The target is an F-box/LRR-repeat protein 20-like sequence from Nicotiana, possibly a single domain: MDDDALTKVALTCPNMEILDVSSCLSLTEAGIASILEVCNQIRNLQFEKCPLIKHIGEGSELPNVEVVSAVGSVINDEGLAVIGSRCSRLLKLNLDFCERVTTDGIQAMVKTCRSLRGIQLKKCLQVSINSLNSLLLSRGVKWTS

The starting design is an 81-residue minibinder: QPPLDPDVPLQLLLDEDNRLFIAANGRIRSVRLNPDEDQRYRFRIDDDSEVVVIVRNGRLRIRLRFDDGDIVTLEMPLRPQ

In silico complex, binder last:
Amino acid sequence: MDDDALTKVALTCPNMEILDVSSCLSLTEAGIASILEVCNQIRNLQFEKCPLIKHIGEGSELPNVEVVSAVGSVINDEGLAVIGSRCSRLLKLNLDFCERVTTDGIQAMVKTCRSLRGIQLKKCLQVSINSLNSLLLSRGVKWTS
Amino acid sequence: QPPLDPDVPLQLLLDEDNRLFIAANGRIRSVRLNPDEDQRYRFRIDDDSEVVVIVRNGRLRIRLRFDDGDIVTLEMPLRPQ
Repeated sequence: MDDDALTKVALTCPNMEILDVSSCLSLTEAGIASILEVCNQIRNLQFEKCPLIKHIGEGSELPNVEVVSAVGSVINDEGLAVIGSRCSRLLKLNLDFCERVTTDGIQAMVKTCRSLRGIQLKKCLQVSINSLNSLLLSRGVKWTS
Repeated sequence: QPPLDPDVPLQLLLDEDNRLFIAANGRIRSVRLNPDEDQRYRFRIDDDSEVVVIVRNGRLRIRLRFDDGDIVTLEMPLRPQ
């Protein structure tokens, strides 16, 4: 499964509300970006263990996305910033096992993404939960680690 | 919506009458979906890949299993009857 194949599926189902790509080893950030520009009804986007996706791609606002799960992916702080800026109604973010995100990246994203209500950070090896506690509490963001 | 091309690895099309077309490996197959019923279909594309189609509570869920083990799940509402 590569970007071109998945993009062709997405073009024929533009009203999809949930997209879950799990362990799609050849899917890149370009493929995700293309899908997000066509499928503007997506509310739940999940890409578990996608080794080539650091970033969901720059682009227009994604006003319907409420849940993003990047469990075990290679998403980094730049990728977090893009999620926070594009997903203005994001409620839940799952970053379990995302080893490339840092405390600074989470802080910056939470400050930008005012809608966020919950975040999962299990085994984020570069994230200090102690450094995040006051920000998350003051913002009313529930968290697990 | 682009026209179906059976020569691509996999293409899906849901028409305005809730008929889902599945084009793959030189074949086009279809099934009529009813938002008021629970339905489940399994379409084998080849030895190692399949499409599972599930209708429940007026929503269509499509699970695509590819020959490399990749799994993609799509979900969308069906048009009301």

The site lies near the target's N-terminus, where a helix leads through a loop into a strand. The binder's seventh strand pairs with that strand, with Thr73 and Glu75 making backbone hydrogen bonds to target Glu17, Ile18 and Asp20. Binder Leu64, Val72, Leu74 and Met76 cover a nonpolar patch formed by target Leu6, Val9, Cys13, Met16 and Val21, while the binder's N-terminal region meets target Thr12.

The structures and binding effects described here are computed predictions, not measurements. Each mutant carries one edit to the template, the best design so far, which is initially the starting design.

D7N removes the charge from binder Asp7, a loop residue with no lasting target contact. The mutant performs about as well as the template in silico. Asn7 also stays clear of the target, and although binder Asp70 gains a hydrogen bond to the backbone of target Met1, the edit is not kept.

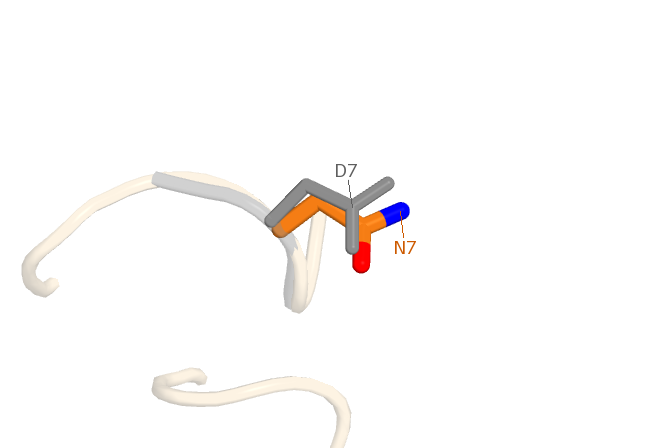
D7N, with no target residue near enough to draw; close-ups show the old side chain in gray, the new one in orange and target residues in blue. Each close-up shows one of several predicted models, with close polar atoms joined by dashes; the discussion ignores those that don't recur across predictions.

R59Q replaces an arginine on the binder's sixth strand that forms a salt bridge with target Glu17. This mutant is expected to be a weaker binder and is discarded. It has no reliable modelled pose, but neutral glutamine cannot form a salt bridge, so the lost charge pairing is the likely cause.

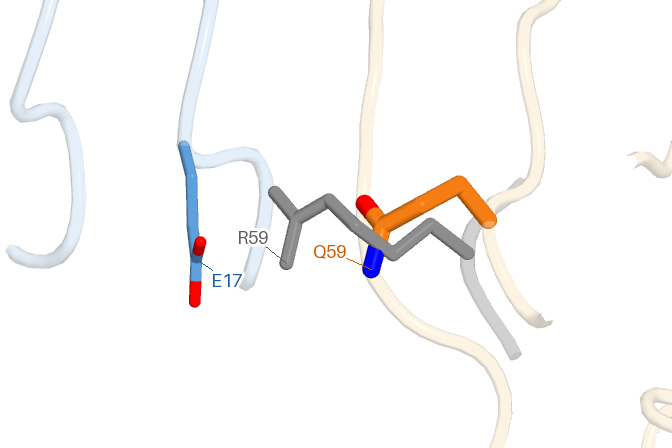
R59Q beside target Glu17.

Binder Glu75, on the seventh strand, pairs through its backbone with target Glu17 and Ile18 and rests against Ile18. Changed by E75L, the design underperforms in silico, and its placement on the target becomes uncertain. Leucine has the same backbone groups, which suggests that the glutamate side chain matters too.

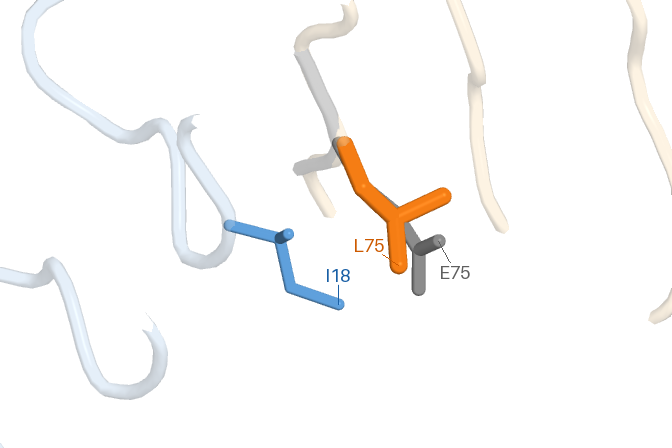
E75L next to target Ile18.

L74V shortens the neighbouring binder leucine, which lies against target Met16. Predicted binding is essentially unchanged, and the template stays. Val74 still reaches Met16, so a smaller nonpolar side chain appears sufficient.

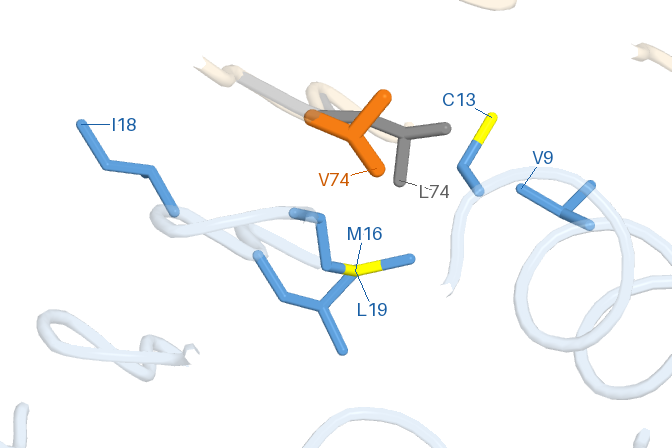
L74V among target Val9, Cys13, Met16, Ile18 and Leu19.

On the binder's first strand, L14I alters a leucine that only grazes target Thr12. The mutant matches the template in silico and is not adopted. Ile14 makes no persistent contact, and there was probably little to lose.

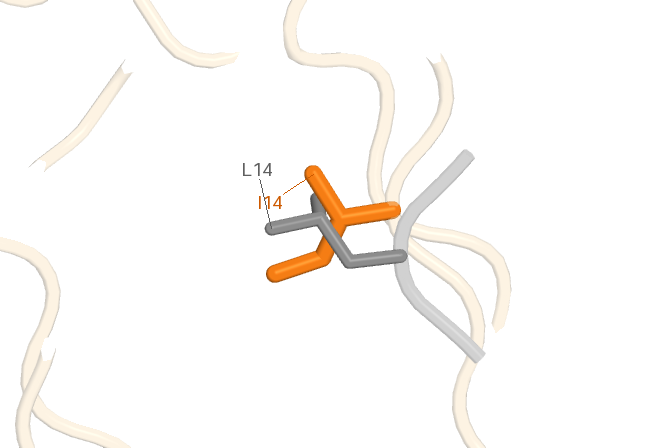
L14I, with no target residue close enough to show.

F66I exchanges a sixth-strand aromatic ring, in contact with target Met1, for a branched aliphatic group. No real change in affinity is expected, so the template stands. Ile66 keeps the contact, and binder Asp70 again bonds to the Met1 backbone. Nonpolar surface seems to serve here with or without a ring.

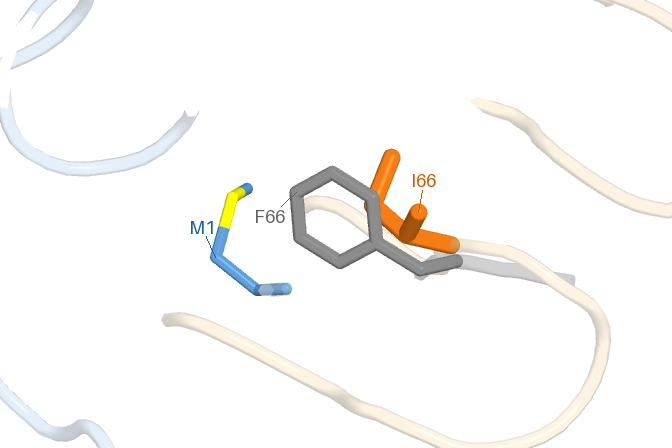
F66I against target Met1.

Binder Ile71, on the seventh strand, lightly brushes target Asp20, Val21, Ser22 and Cys24. With I71N, the design comes out about level in silico, and the edit is left behind. Asn71 makes a backbone hydrogen bond with target Ser22 and the Asp70 bond to Met1 appears, but binder Arg59 now sits near the similarly charged target Arg43. These effects may cancel, or may all be small.

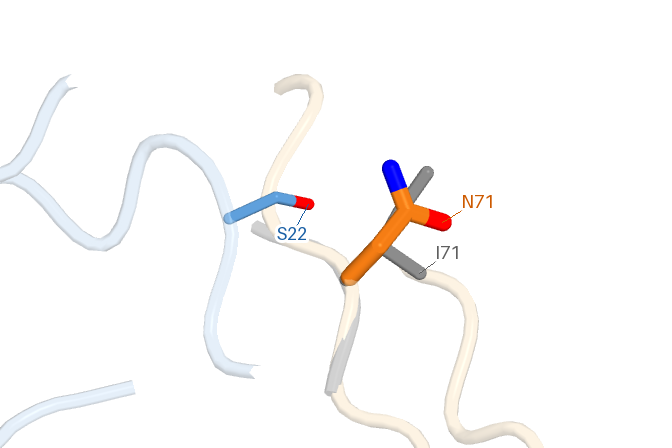
I71N alongside target Ser22.

Q1L makes the binder's first residue nonpolar, where glutamine has only a glancing contact with target Thr12. The mutant is expected to be neither stronger nor weaker as a binder, and is not kept. Leu1 finds no stable partner, and the Asp70 bond to target Met1 recurs without evident benefit.

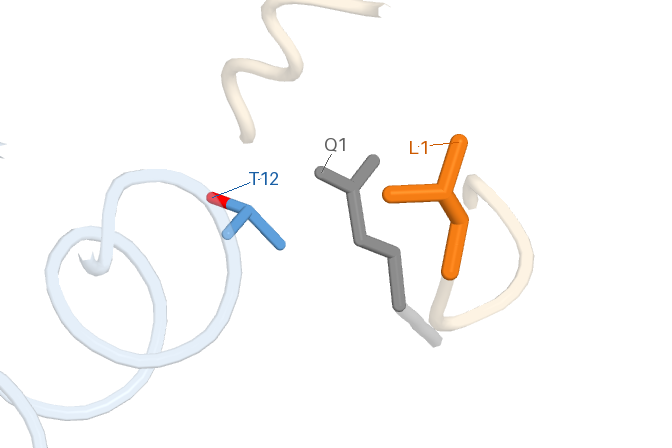
Q1L near target Thr12.

E75R reverses the charge of the binder glutamate that pairs with the target strand and lies against Ile18. A weaker binder is expected, and no dependable pose emerges. Arginine is long and polar like glutamate, so those qualities alone are apparently not enough.

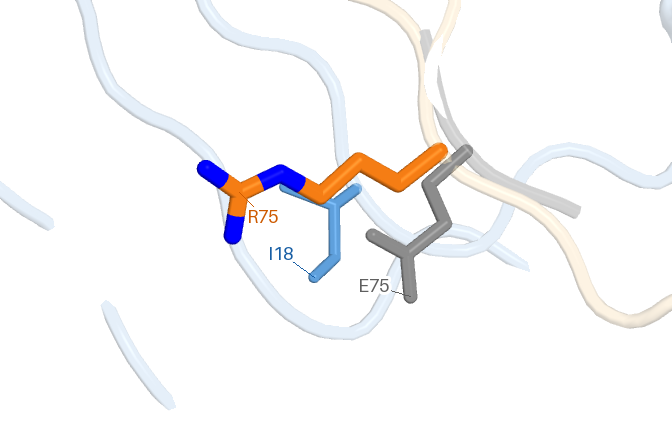
E75R next to target Ile18.

At the end of the seventh strand, binder Pro77 rests on target Glu17, and P77Y puts a large aromatic side chain there. The mutant underperforms in silico. Without a trustworthy pose the cause is open, though tyrosine may be too bulky, or proline's rigidity may help shape the strand's end.

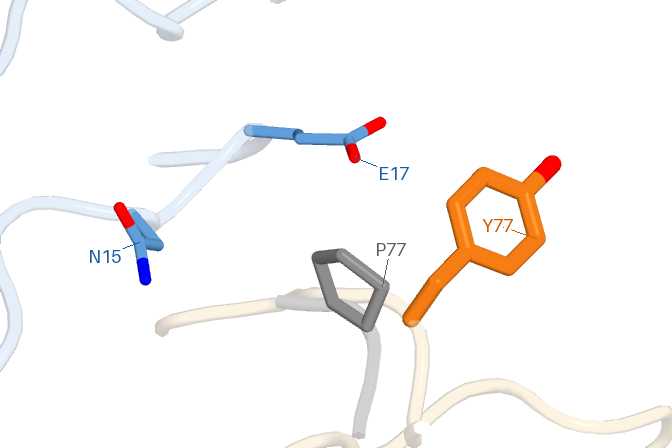
P77Y with target Asn15 and Glu17.

L74E introduces an acid where the binder's leucine contacts target Met16. The result is expected to be a weaker binder, and it cannot be placed with confidence. Since valine is tolerated, the likely problem is the cost of burying a charge against the nonpolar patch.

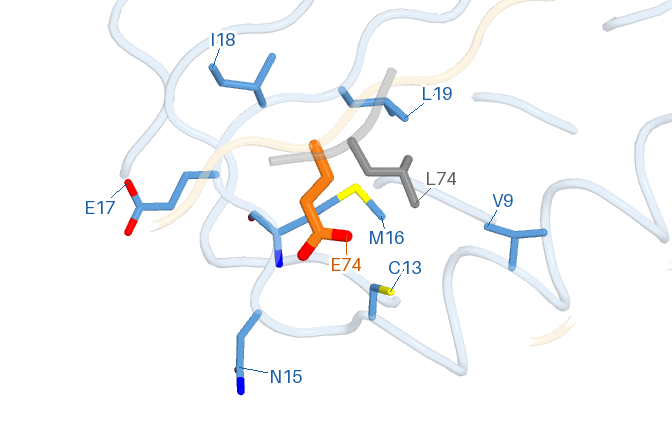
L74E facing target Val9, Cys13 and the stretch from Asn15 to Leu19.

Binder Asp70 opens the seventh strand and sits against target Met1 and Cys24. The charge reversal D70K underperforms in silico and leaves the pose unresolved. Lysine is longer and cannot accept a hydrogen bond from the Met1 backbone, as aspartate can, and it may also be repelled by the chain's amino terminus.

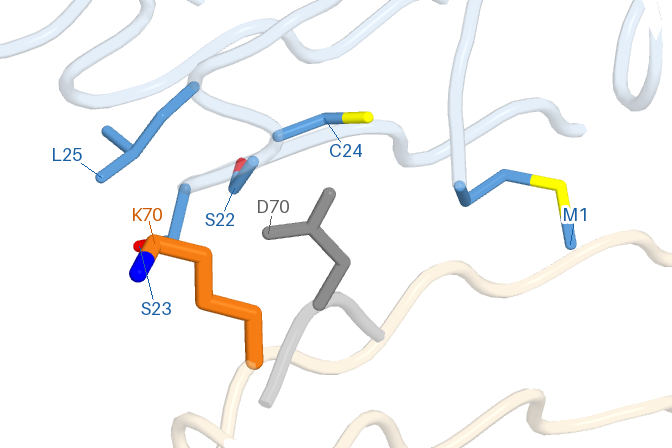
D70K near target Met1, Ser22, Ser23, Cys24 and Leu25.

E75H places an imidazole ring where binder Glu75 meets target Glu17 and Ile18. This mutant is expected to bind more weakly, again without a reliable pose. Leucine, arginine and histidine all lack glutamate's negative charge, which may be the missing feature, although the contacts reveal no partner for it.

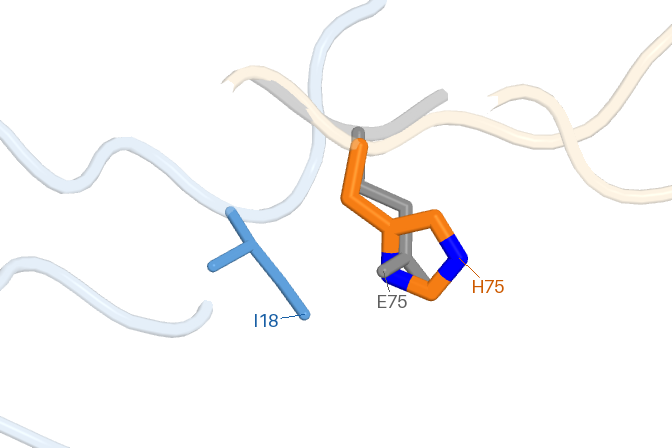
E75H next to target Ile18.

L74R brings a long, positively charged side chain to the binder position that covers target Met16. In silico it underperforms, and no convincing complex forms. With both charges disfavored and valine accepted, the position seems to need a nonpolar residue.

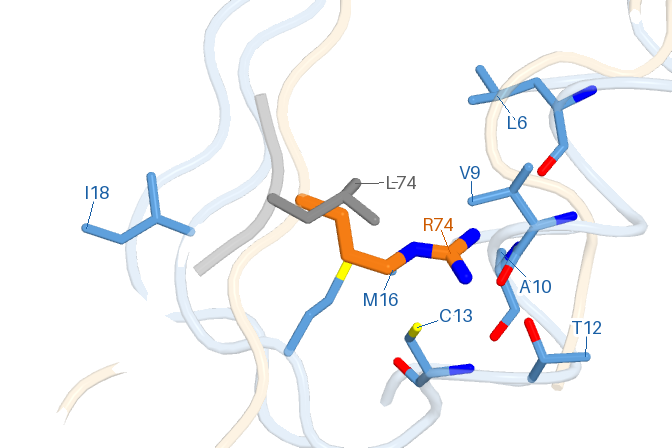
L74R laid onto the template's pose, among target Leu6, Val9, Ala10, Thr12, Cys13, Met16 and Ile18.

Binder Leu64 reaches from the sixth strand to Val9 on the target helix. L64M leaves predicted binding much as it was, so leucine stays. Methionine makes the same contact, probably because it offers similar nonpolar bulk.

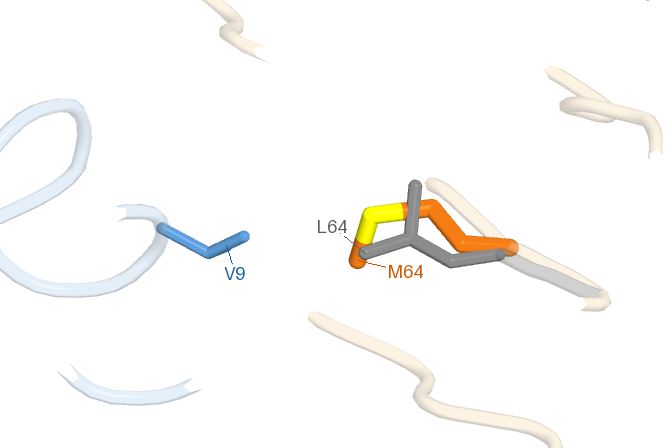
L64M against target Val9.

V8A trims binder Val8, a loop residue with no sustained target contact. The mutant outperforms the template in silico and takes its place. Ala8 has no steady contact either, and the added bond from binder Asp70 to target Met1 also occurs in mutants that gain nothing. The contacts therefore do not explain the result, though an effect on loop shape is possible.

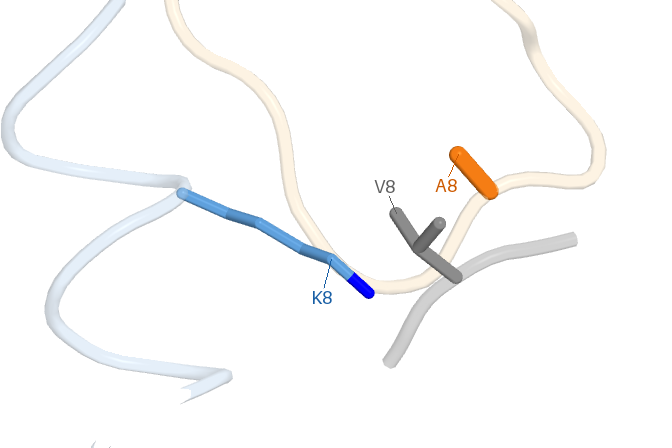
V8A near target Lys8.

In the Ala8 template, binder Leu12 on the first strand hydrogen bonds through its backbone to target Thr12 and leans on Cys13. L12Q is expected to give a much stronger binder, and this becomes the template. Gln12 keeps the Thr12 bond, gives up the Cys13 contact and bonds to the backbone of target Val9. Nearby, binder Pro2 now meets target Leu11 and binder Gln11 bonds to the backbone of target Lys8, while binder Met76 loses touch with target Met16. Removing leucine may let the binder's N-terminal region settle better along the helix.

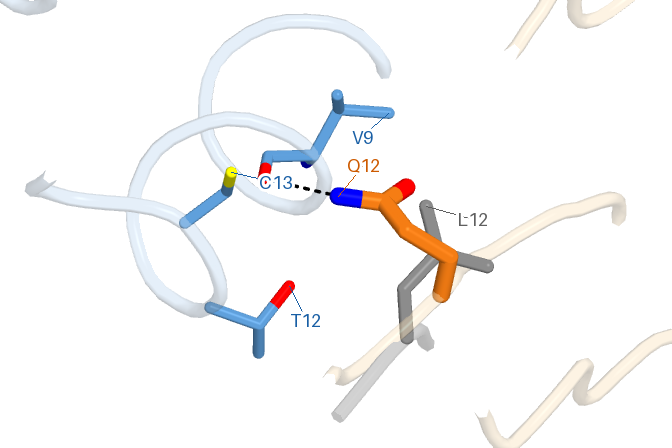
L12Q with target Val9, Thr12 and Cys13.

Q12V replaces that binder glutamine, bonded to target Val9 and Thr12, with a short nonpolar residue. The mutant outperforms its template in silico and is kept. Val12 retains the backbone bond to Thr12 but loses the one to Val9, and binder Met76 regains target Met16. Glutamine's extra bond is thus dispensable. Both replacements may relieve an awkward fit of leucine, with compact, strand-favoring valine fitting best.

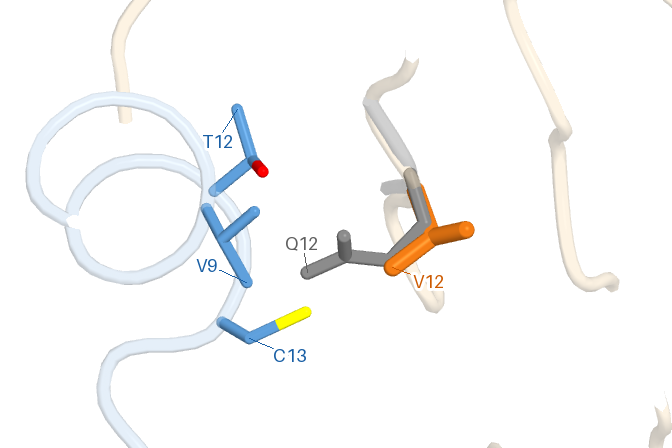
Q12V with target Val9, Thr12 and Cys13.

The best design overall is V8A+L12V, which has a confidently modelled interface and is expected to be a far stronger binder than the starting design: QPPLDPDAPLQVLLDEDNRLFIAANGRIRSVRLNPDEDQRYRFRIDDDSEVVVIVRNGRLRIRLRFDDGDIVTLEMPLRPQ

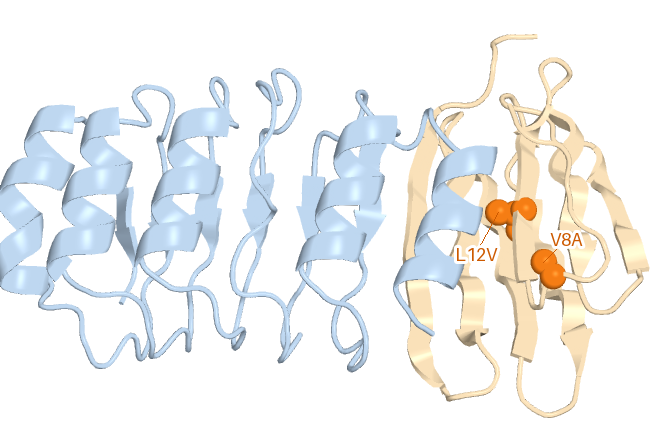
The final complex, with the target in pale blue, the binder in pale orange and the side chains that differ from the start as orange spheres.

For this target, the predictions favor a binder strand that pairs with the target's Glu17 to Asp20, backed by nonpolar side chains over Leu6, Val9, Cys13, Met16 and Val21. Binder Val72 and Met76 supply part of that cover, along with leucine or valine at 74 and leucine or methionine at 64. Phenylalanine or isoleucine at 66 suits target Met1. Around this core, they favor binder Arg59 opposite target Glu17, Asp70 by target Met1 and Cys24, Glu75 over target Ile18, and Pro77 at the strand's end. Along the target helix, they prefer valine at binder position 12, its backbone bonded to target Thr12, and alanine in the loop at 8.

The changes they disfavor are a charge of either sign at binder position 74, loss of the positive charge at 59, lysine at 70, tyrosine at 77, and leucine, arginine or histidine at 75. Leucine at 12 is the poorest of the residues tried there, and an extra modelled hydrogen bond is not by itself a sign of a better design.